Editing a minibinder against a conjugal transfer nickase/helicase

Target, a conjugal transfer nickase/helicase domain-containing protein from Enterobacterales (possibly one domain of it): MYLYLLSLTCLPHFSAKPQSEKAVNTEIPEESFWHWLVSSVDDGRLTVNAQDSLVHIIKQHVFVRTPDCFYRYLATKPNAKMDKDDIQKNFEALNRHHSRNGKGIYIYHKYESEKKDGRFIKIFGYMIPLTLIFTHGTIPNDSKWPSDNK

Starting minibinder, 90 residues: MIFEKIIKRYIYRRAYRYLKDYLEAIEKGGSPDEINAARLKLAKFLAKNSEDYSELNYVLYILESYQSPESRESVFILKQILKDIEKDLA

Here is the predicted structure of the unmutated complex.
Amino acid sequence: MYLYLLSLTCLPHFSAKPQSEKAVNTEIPEESFWHWLVSSVDDGRLTVNAQDSLVHIIKQHVFVRTPDCFYRYLATKPNAKMDKDDIQKNFEALNRHHSRNGKGIYIYHKYESEKKDGRFIKIFGYMIPLTLIFTHGTIPNDSKWPSDNK
Amino acid sequence: MIFEKIIKRYIYRRAYRYLKDYLEAIEKGGSPDEINAARLKLAKFLAKNSEDYSELNYVLYILESYQSPESRESVFILKQILKDIEKDLA
Repeated sequence: MYLYLLSLTCLPHFSAKPQSEKAVNTEIPEESFWHWLVSSVDDGRLTVNAQDSLVHIIKQHVFVRTPDCFYRYLATKPNAKMDKDDIQKNFEALNRHHSRNGKGIYIYHKYESEKKDGRFIKIFGYMIPLTLIFTHGTIPNDSKWPSDNK
Repeated sequence: MIFEKIIKRYIYRRAYRYLKDYLEAIEKGGSPDEINAARLKLAKFLAKNSEDYSELNYVLYILESYQSPESRESVFILKQILKDIEKDLA
């Protein structure tokens, strides 16, 4: 019965249950992708600027790989009713990423080697202003891994 | 344009089959060797063919990341990608 005991994560030491409640509840809104993204960068659940990071600093922006980050968020909500496309559409509707001609996805190359020769893959992502993600003080340096297409 | 769509559809159809085979090997409790063989077939195909296709790049990332590709989280994500590929092929 793993599929559902979604709410059982409630609690650690329960002693008793709170009877109470139960159900009552007010709804607790599901954490949005945006909140998850910001908090995950802040607390290290998403690393930044490492070779295998899904988040990189490029030209004073935060590059967030897609669809990778949407799938990673979806995995934290296994009982969610939305699929990856719904999450991506909701994110784009926030208009917190840069767009050009209605298209917000940027492409960089990521080489396997630090010498940036040999094999690479294309990485796709959104470019988000630094201050929307890094609200405290320290801003990371630019990542060495993404390269322009030339 | 139409050639790019034809090529993409061909690559996604083969990726779908290899990914499905890998997930089925895990679900049926295959031996480690059977699971590894399916993983290698999928990874070899993606290493050659996923450069332009971000969903397939992410599959390869999961297979080669420091996380176990057979963890519950990884399997969940791979199943979601499989479902999305199937939807695109329909």

The site combined a helical surface of the target (P67, D68, Y71, R72, L74, A75, K84, D85) with strand residues (F120, K122, F124) and neighboring loops (including D52, L54, P78 and D83). The starting binder met it with helices 3 and 4 and the loop before helix 3. All structures and outcomes here were predicted by computation, and none was measured. Each design was built on the best one so far, called the baseline, and compared with it.

Design 1. E51→K reversed a charge in the binder's loop before helix 3, where the glutamate only grazed target F120, I121 and K122. The edit was notable for leaving predicted binding about where it was. K51 rested against target F120 and formed a backbone-to-backbone hydrogen bond with target K122. Such a bond needs no particular side chain, and charge apparently mattered little at this edge of the site. The starting design remained the baseline.

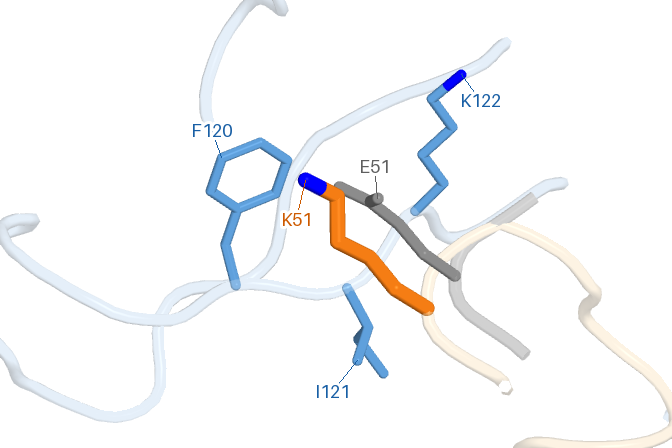
Binder edit E51→K beside target F120, I121 and K122, with the old side chain in gray, the new one in orange and target residues in blue. These views use one predicted model apiece and draw its polar contacts as dashes; the text follows the consensus of the predictions, so the two can differ.

Design 2. Y58→F/I81→F changed binder helices 3 and 4. Y58 had packed against target D68 and Y71, and I81 against target Y71. The pair severely compromised predicted affinity. The complex could not be modelled with confidence, so there were no new contacts to read. Losing the tyrosine hydroxyl beside an aspartate may have been costly, or a bulky ring at 81 may have crowded target Y71. The two effects could not be separated, and neither edit was kept.

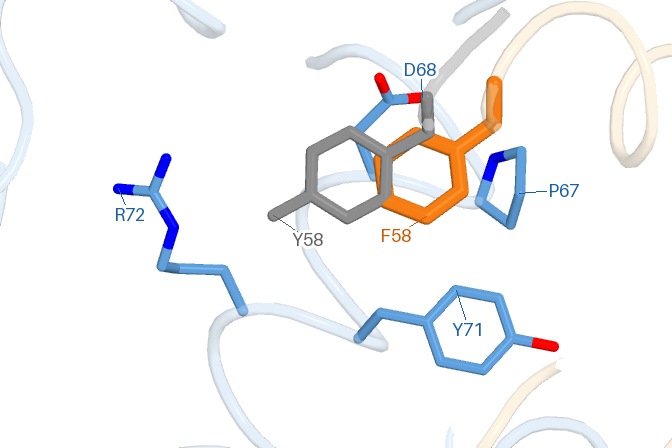
Binder edit Y58→F with target P67, D68, Y71 and R72.

Design 3. E27→L replaced a glutamate in binder helix 1 that had no lasting contact with the target. Once it was made, the modelled interaction was strengthened. L27 did not reach the target either, so the contacts did not explain the gain. Leucine suits helices and may have steadied the binder's own fold. This design became the baseline.

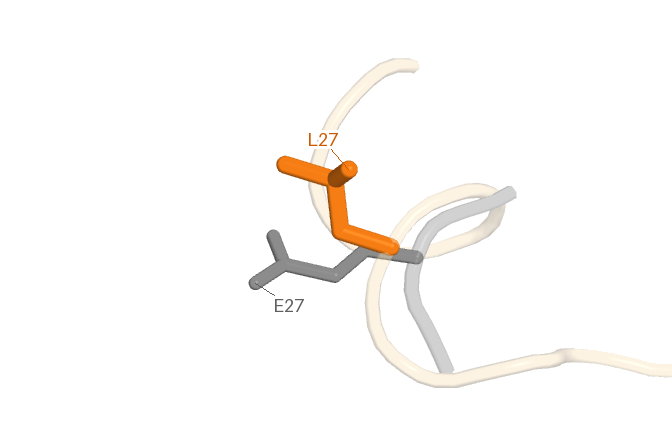
Binder edit E27→L, with no target residue near enough to be drawn.

Design 4. Y58→H/Y61→S exchanged two tyrosines of binder helix 3. Y58 had lain against target D68 and Y71, while Y61 hydrogen-bonded to the backbone of target D52. Predicted affinity, with the baseline as reference, decreased sharply. H58 still touched the same two residues, S61 hydrogen-bonded to target R65 in place of the old partner, and binder E51 settled against target K122. The smaller side chains probably covered less surface, and serine lacked the reach for the backbone bond, though the loss could not be assigned to either edit. Both were dropped.

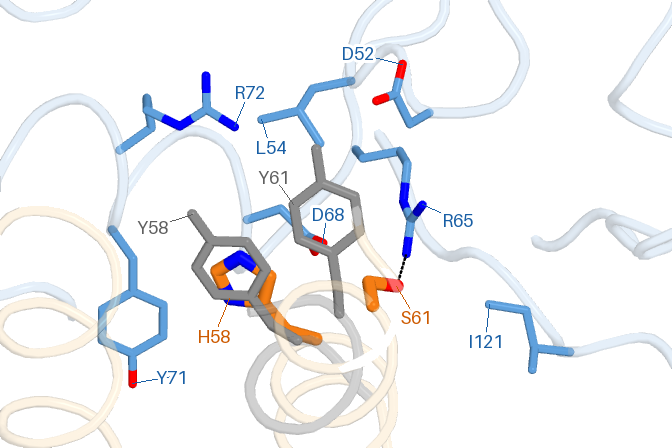
Binder edits Y58→H/Y61→S with target D52, L54, R65, D68, Y71, R72 and I121.

Design 5. E51→N/Y58→Q/K87→R touched three parts of the binder's interface. Loop residue E51 had brushed target F120 and K122, Y58 had packed on target D68 and Y71, and K87 in helix 4 had formed salt bridges with target D83 and D85. If tested, this design was expected to come out far behind the baseline. No reliable bound arrangement emerged. Position 51 had already tolerated a charge reversal and arginine kept the charge at 87, so loss of the ring at 58 was the likeliest cause, although it was not isolated. The baseline stood.

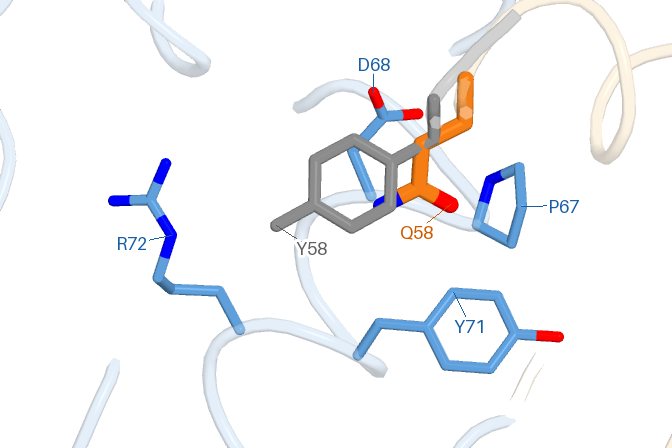
Binder edit Y58→Q with target P67, D68, Y71 and R72.

Design 6. Y58→K was made alone, replacing the helix 3 ring that sat against target D68 and Y71. Following this edit, the binder was predicted to bind far less tightly. Its placement on the target became uncertain. Lysine could in principle pair with target D68, but a flexible chain offers little of a ring's broad packing surface. Together with the earlier replacements, this suggested that the spot suited tyrosine's particular combination of size, flatness and hydroxyl. Y58 was retained.

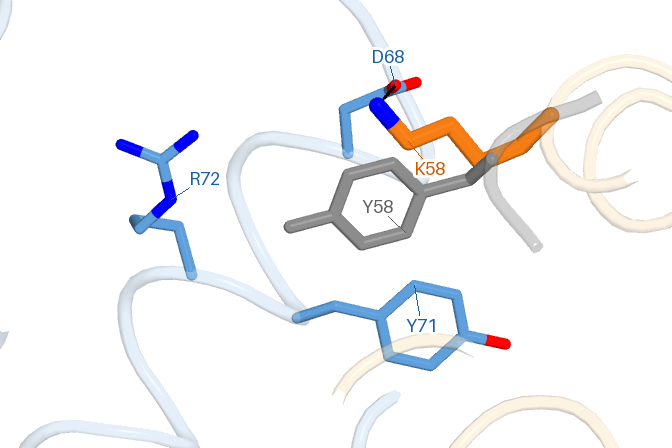
Binder edit Y58→K with target D68, Y71 and R72.

Design 7. E4→K/S54→P/A90→Q altered binder helix 1, the beginning of helix 3 and the C-terminus. Only S54 had a steady contact, against target F124. The combination was notable for improving predicted binding. P54 packed on target P67 as well as F124, while K4 and Q90 stayed clear of the target. Proline is often well accommodated in the first turn of a helix, and its nonpolar ring plausibly matched these neighbors better than serine did. The distant edits may also have contributed. All three were carried into the new baseline.

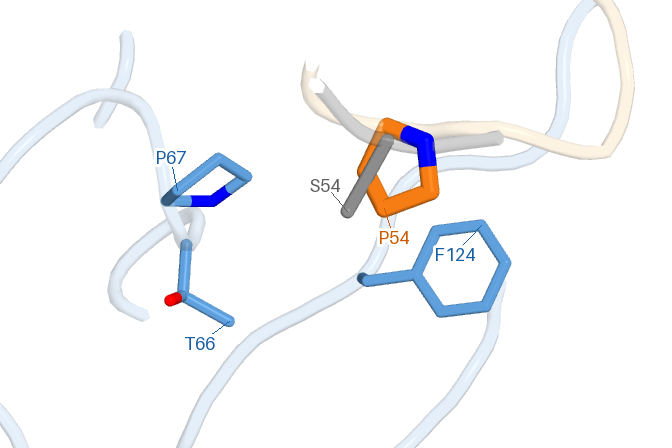
Binder edit S54→P with target T66, P67 and F124.

Design 8. N36→D added a negative charge to binder helix 2, at a position without any persistent target contact. The edit heavily compromised predicted affinity. D36 also made no steady contact, leaving the result unexplained by the interface. An effect on the binder's fold or charge balance was possible. The edit was discarded.

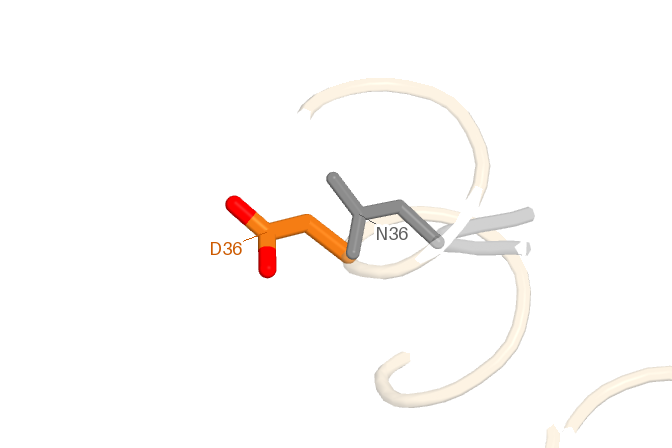
Binder edit N36→D, with no target residue within drawing distance.

Design 9. E55→D/F76→M/I81→K changed one residue in binder helix 3 and two in helix 4. E55 had just reached target P67, F76 had covered target L74, A75 and P78, and I81 had leaned on target Y71. Once these edits were made, the modelled interaction was badly undermined. The prediction gave no trustworthy docking. Removing an aromatic ring from a nonpolar patch and placing a charge beside target Y71 were both plausible causes, and aspartate is also a poor helix former. None of the edits was kept.

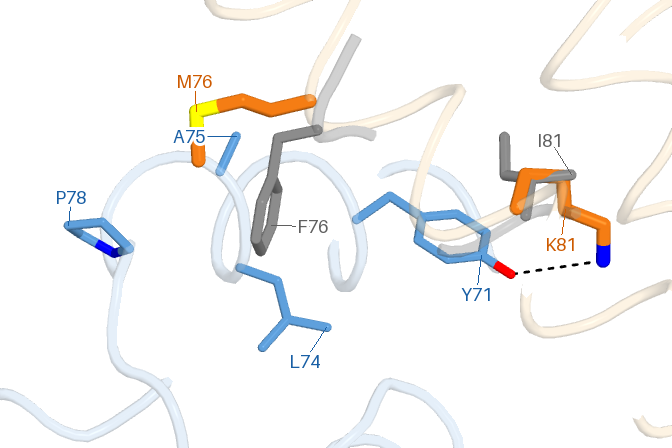
Binder edits F76→M/I81→K with target Y71, L74, A75 and P78.

Design 10. D52→V/I81→V put valine in the binder's loop and in helix 4. Binder D52 had packed against target K122 and formed a salt bridge with it, and I81 had contacted target Y71. Relative to the baseline, computed affinity fell steeply. Both valines kept touching the same partners, but the salt bridge was gone. That lost charge pair was a likely contributor, and the shorter side chain at 81 may also have fitted more loosely. The baseline was unchanged.

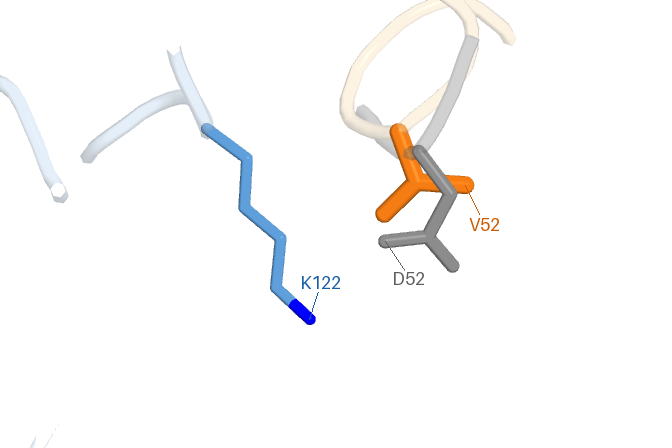
Binder edit D52→V with target K122.

Design 11. V59→L/Q80→R enlarged two binder residues. V59 in helix 3 had no regular target contact, whereas Q80 in helix 4 lay against target Y71 and L74. This design was expected to finish well behind the baseline, by a large margin. R80 stayed on target Y71 and hydrogen-bonded to the backbone of target M82, but left L74. Binder E55 gained a salt bridge with target K84, and L59 remained out of contact. The new polar bonds apparently did not make up for lost nonpolar packing, or for a disturbance inside the binder from the larger leucine. Neither edit went forward.

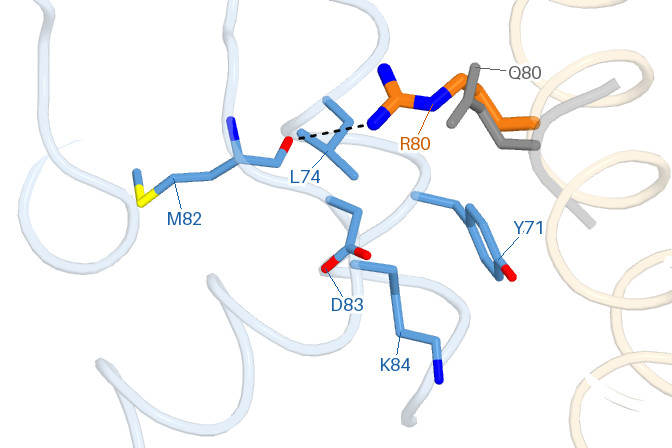
Binder edit Q80→R with target Y71, L74, M82, D83 and K84.

Design 12. D52→F/L60→V/K87→W replaced charges at both ends of the binder's interface and shortened a helix 3 residue that had no steady target contact. Binder D52 had been paired with target K122, and K87 with target D83 and D85. After these edits, the binder was predicted to hold the target much less tightly. F52 packed on target F120 and K122 without a salt bridge, W87 and V60 made no stable contacts, and binder F76 lost target P78. Aromatic bulk seemed a poor substitute for complementary charge, although V60 could also have weakened the fold. All three were rejected.

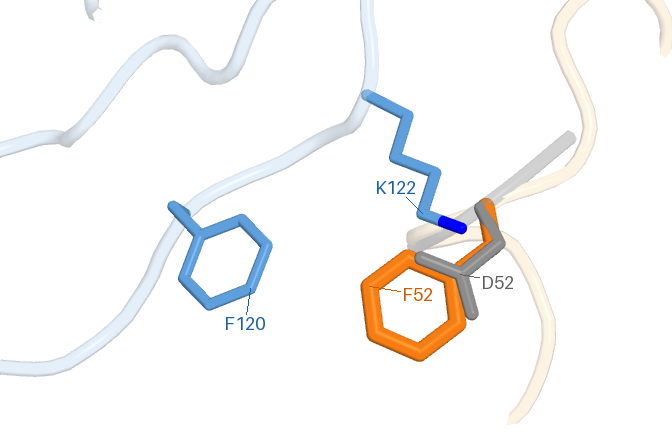
Binder edit D52→F with target F120 and K122, the old binder being laid onto the new pose.

Design 13. Q80→L/D84→E changed neighboring turns of binder helix 4. Q80 had packed on target Y71 and L74, and D84 had hydrogen-bonded to target Y71 while lying near the like-charged target D85. The pair was notable for greatly impairing predicted binding. L80 kept the same partners, but E84 touched target Y71 without the hydrogen bond and lay close to both target D83 and D85. The binder shifted, bringing its E55 onto target P67 and its Y61 onto target D52, and taking its F76 off target L74. The longer acid may have traded a well-placed bond for more repulsion. The baseline was kept.

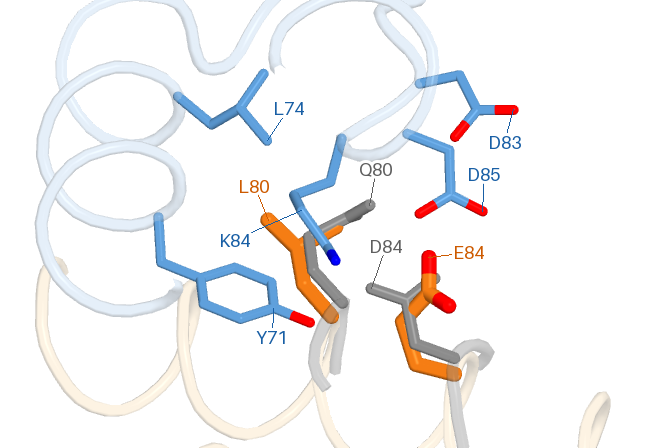
Binder edits Q80→L/D84→E with target Y71, L74, D83, K84 and D85.

Design 14. E55→M/Q80→L made two binder positions nonpolar. E55 in helix 3 had only skimmed target P67, and Q80 in helix 4 had rested on target Y71 and L74. These edits boosted predicted affinity. M55 now packed on target Y71, and L80 on target Y71 and L74. Binder Y61 gained packing against target D52 and L54, while binder F76 again lost target L74. A more hydrophobic surround for target Y71 probably helped, though neither edit was tried alone. Because L80 appeared here and in design 13, the earlier loss pointed toward D84→E. Both edits entered the baseline.

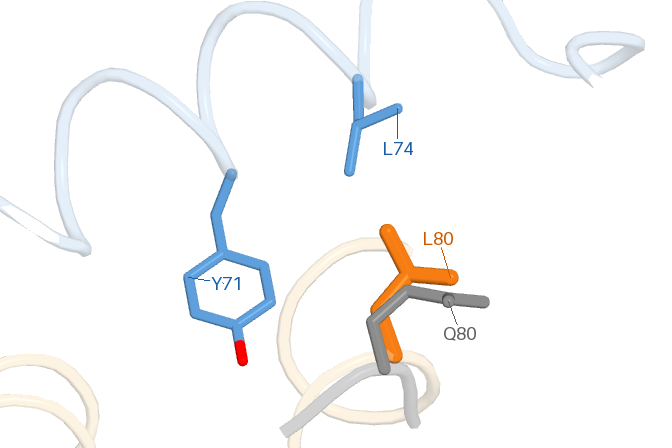
Binder edit Q80→L with target Y71 and L74.

Design 15. P54→F/Y58→I/F76→L swapped three ring-bearing binder residues. In helix 3, P54 had touched target F124 and Y58 target D68 and Y71; in helix 4, F76 had touched target A75 and P78. The modelled interaction was then severely undermined. F54 spread over target P67, I105 and F124, but I58 contacted target P67 and D68 without Y71, and L76 scarcely reached target A75. The binder moved: its N57 met target F124 and its Y61 met target R65 and K110, at the expense of Y61's hold on target D52 and the salt bridge to target K122. Added bulk at 54 and reduced bulk at 58 and 76 may together have unseated it. The edits were dropped.

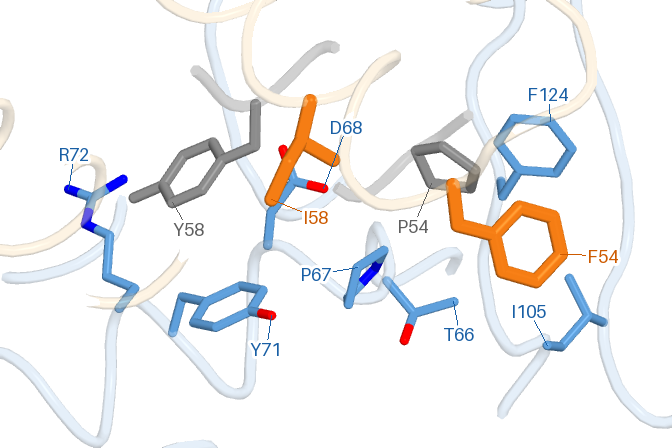
Binder edits P54→F/Y58→I with target T66, P67, D68, Y71, R72, I105 and F124.

Design 16. Y58→R, made alone in binder helix 3, replaced the tyrosine packed on target D68 and Y71. Predicted affinity decreased greatly from the baseline. No dependable complex was obtained. Arginine has a flat tip and a charge opposite to target D68, yet it did no better at rescuing the position than lysine had. This again suggested a need for tyrosine's specific shape and chemistry, and Y58 stayed.

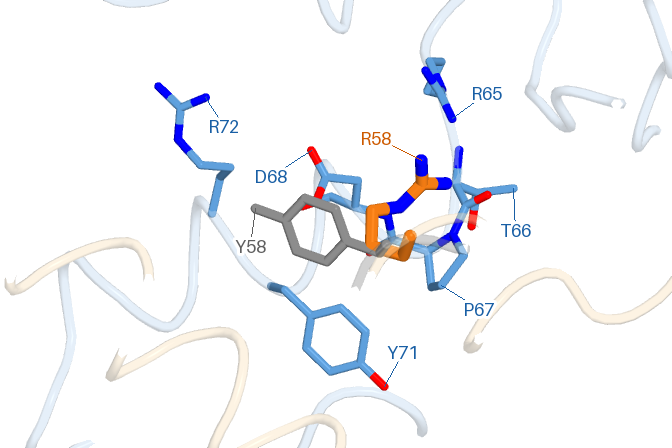
Binder edit Y58→R with target R65, T66, P67, D68, Y71 and R72.

The best overall was design 14, which carried E4→K/E27→L/S54→P/E55→M/Q80→L/A90→Q. Its interface was modelled with confidence, and it was predicted to bind far better than the start.

Final sequence: MIFKKIIKRYIYRRAYRYLKDYLEAILKGGSPDEINAARLKLAKFLAKNSEDYPMLNYVLYILESYQSPESRESVFILKLILKDIEKDLQ

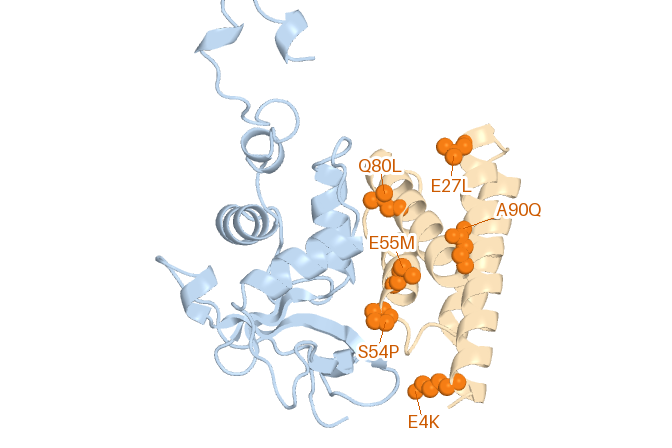
The whole final complex, with the target in pale blue, the binder in pale orange and the side chains that differ from the start as orange spheres.

The predictions favored a binder that enclosed target Y71 with M55, Y58, I77, L80 and I81, and hydrogen-bonded to it through the short acid D84. The firmest preference was for tyrosine at binder 58: every design that replaced it did far worse, although only lysine and arginine were tried alone. Nonpolar side chains were favored at binder 55 and 80, and isoleucine at 81. Around this center, the best design placed P54 on target F124, F76 on target A75 and P78, and Y61 on target D52 and L54.

At the rim, the predictions favored complementary charges, with binder D52 facing target K122 and binder K87 facing target D83 and D85. Binder E73 also paired with target R72, but was never varied. Designs fared poorly when they made binder 52 or 87 hydrophobic, lengthened the acid at 84, put positive charges at 80 or 81, or shrank the rings at 61 or 76, though all of this evidence came from combined edits. Binder 51 tolerated a charge reversal. Positions away from the target still needed care, since the predictions favored leucine at binder 27 and strongly disfavored aspartate at 36.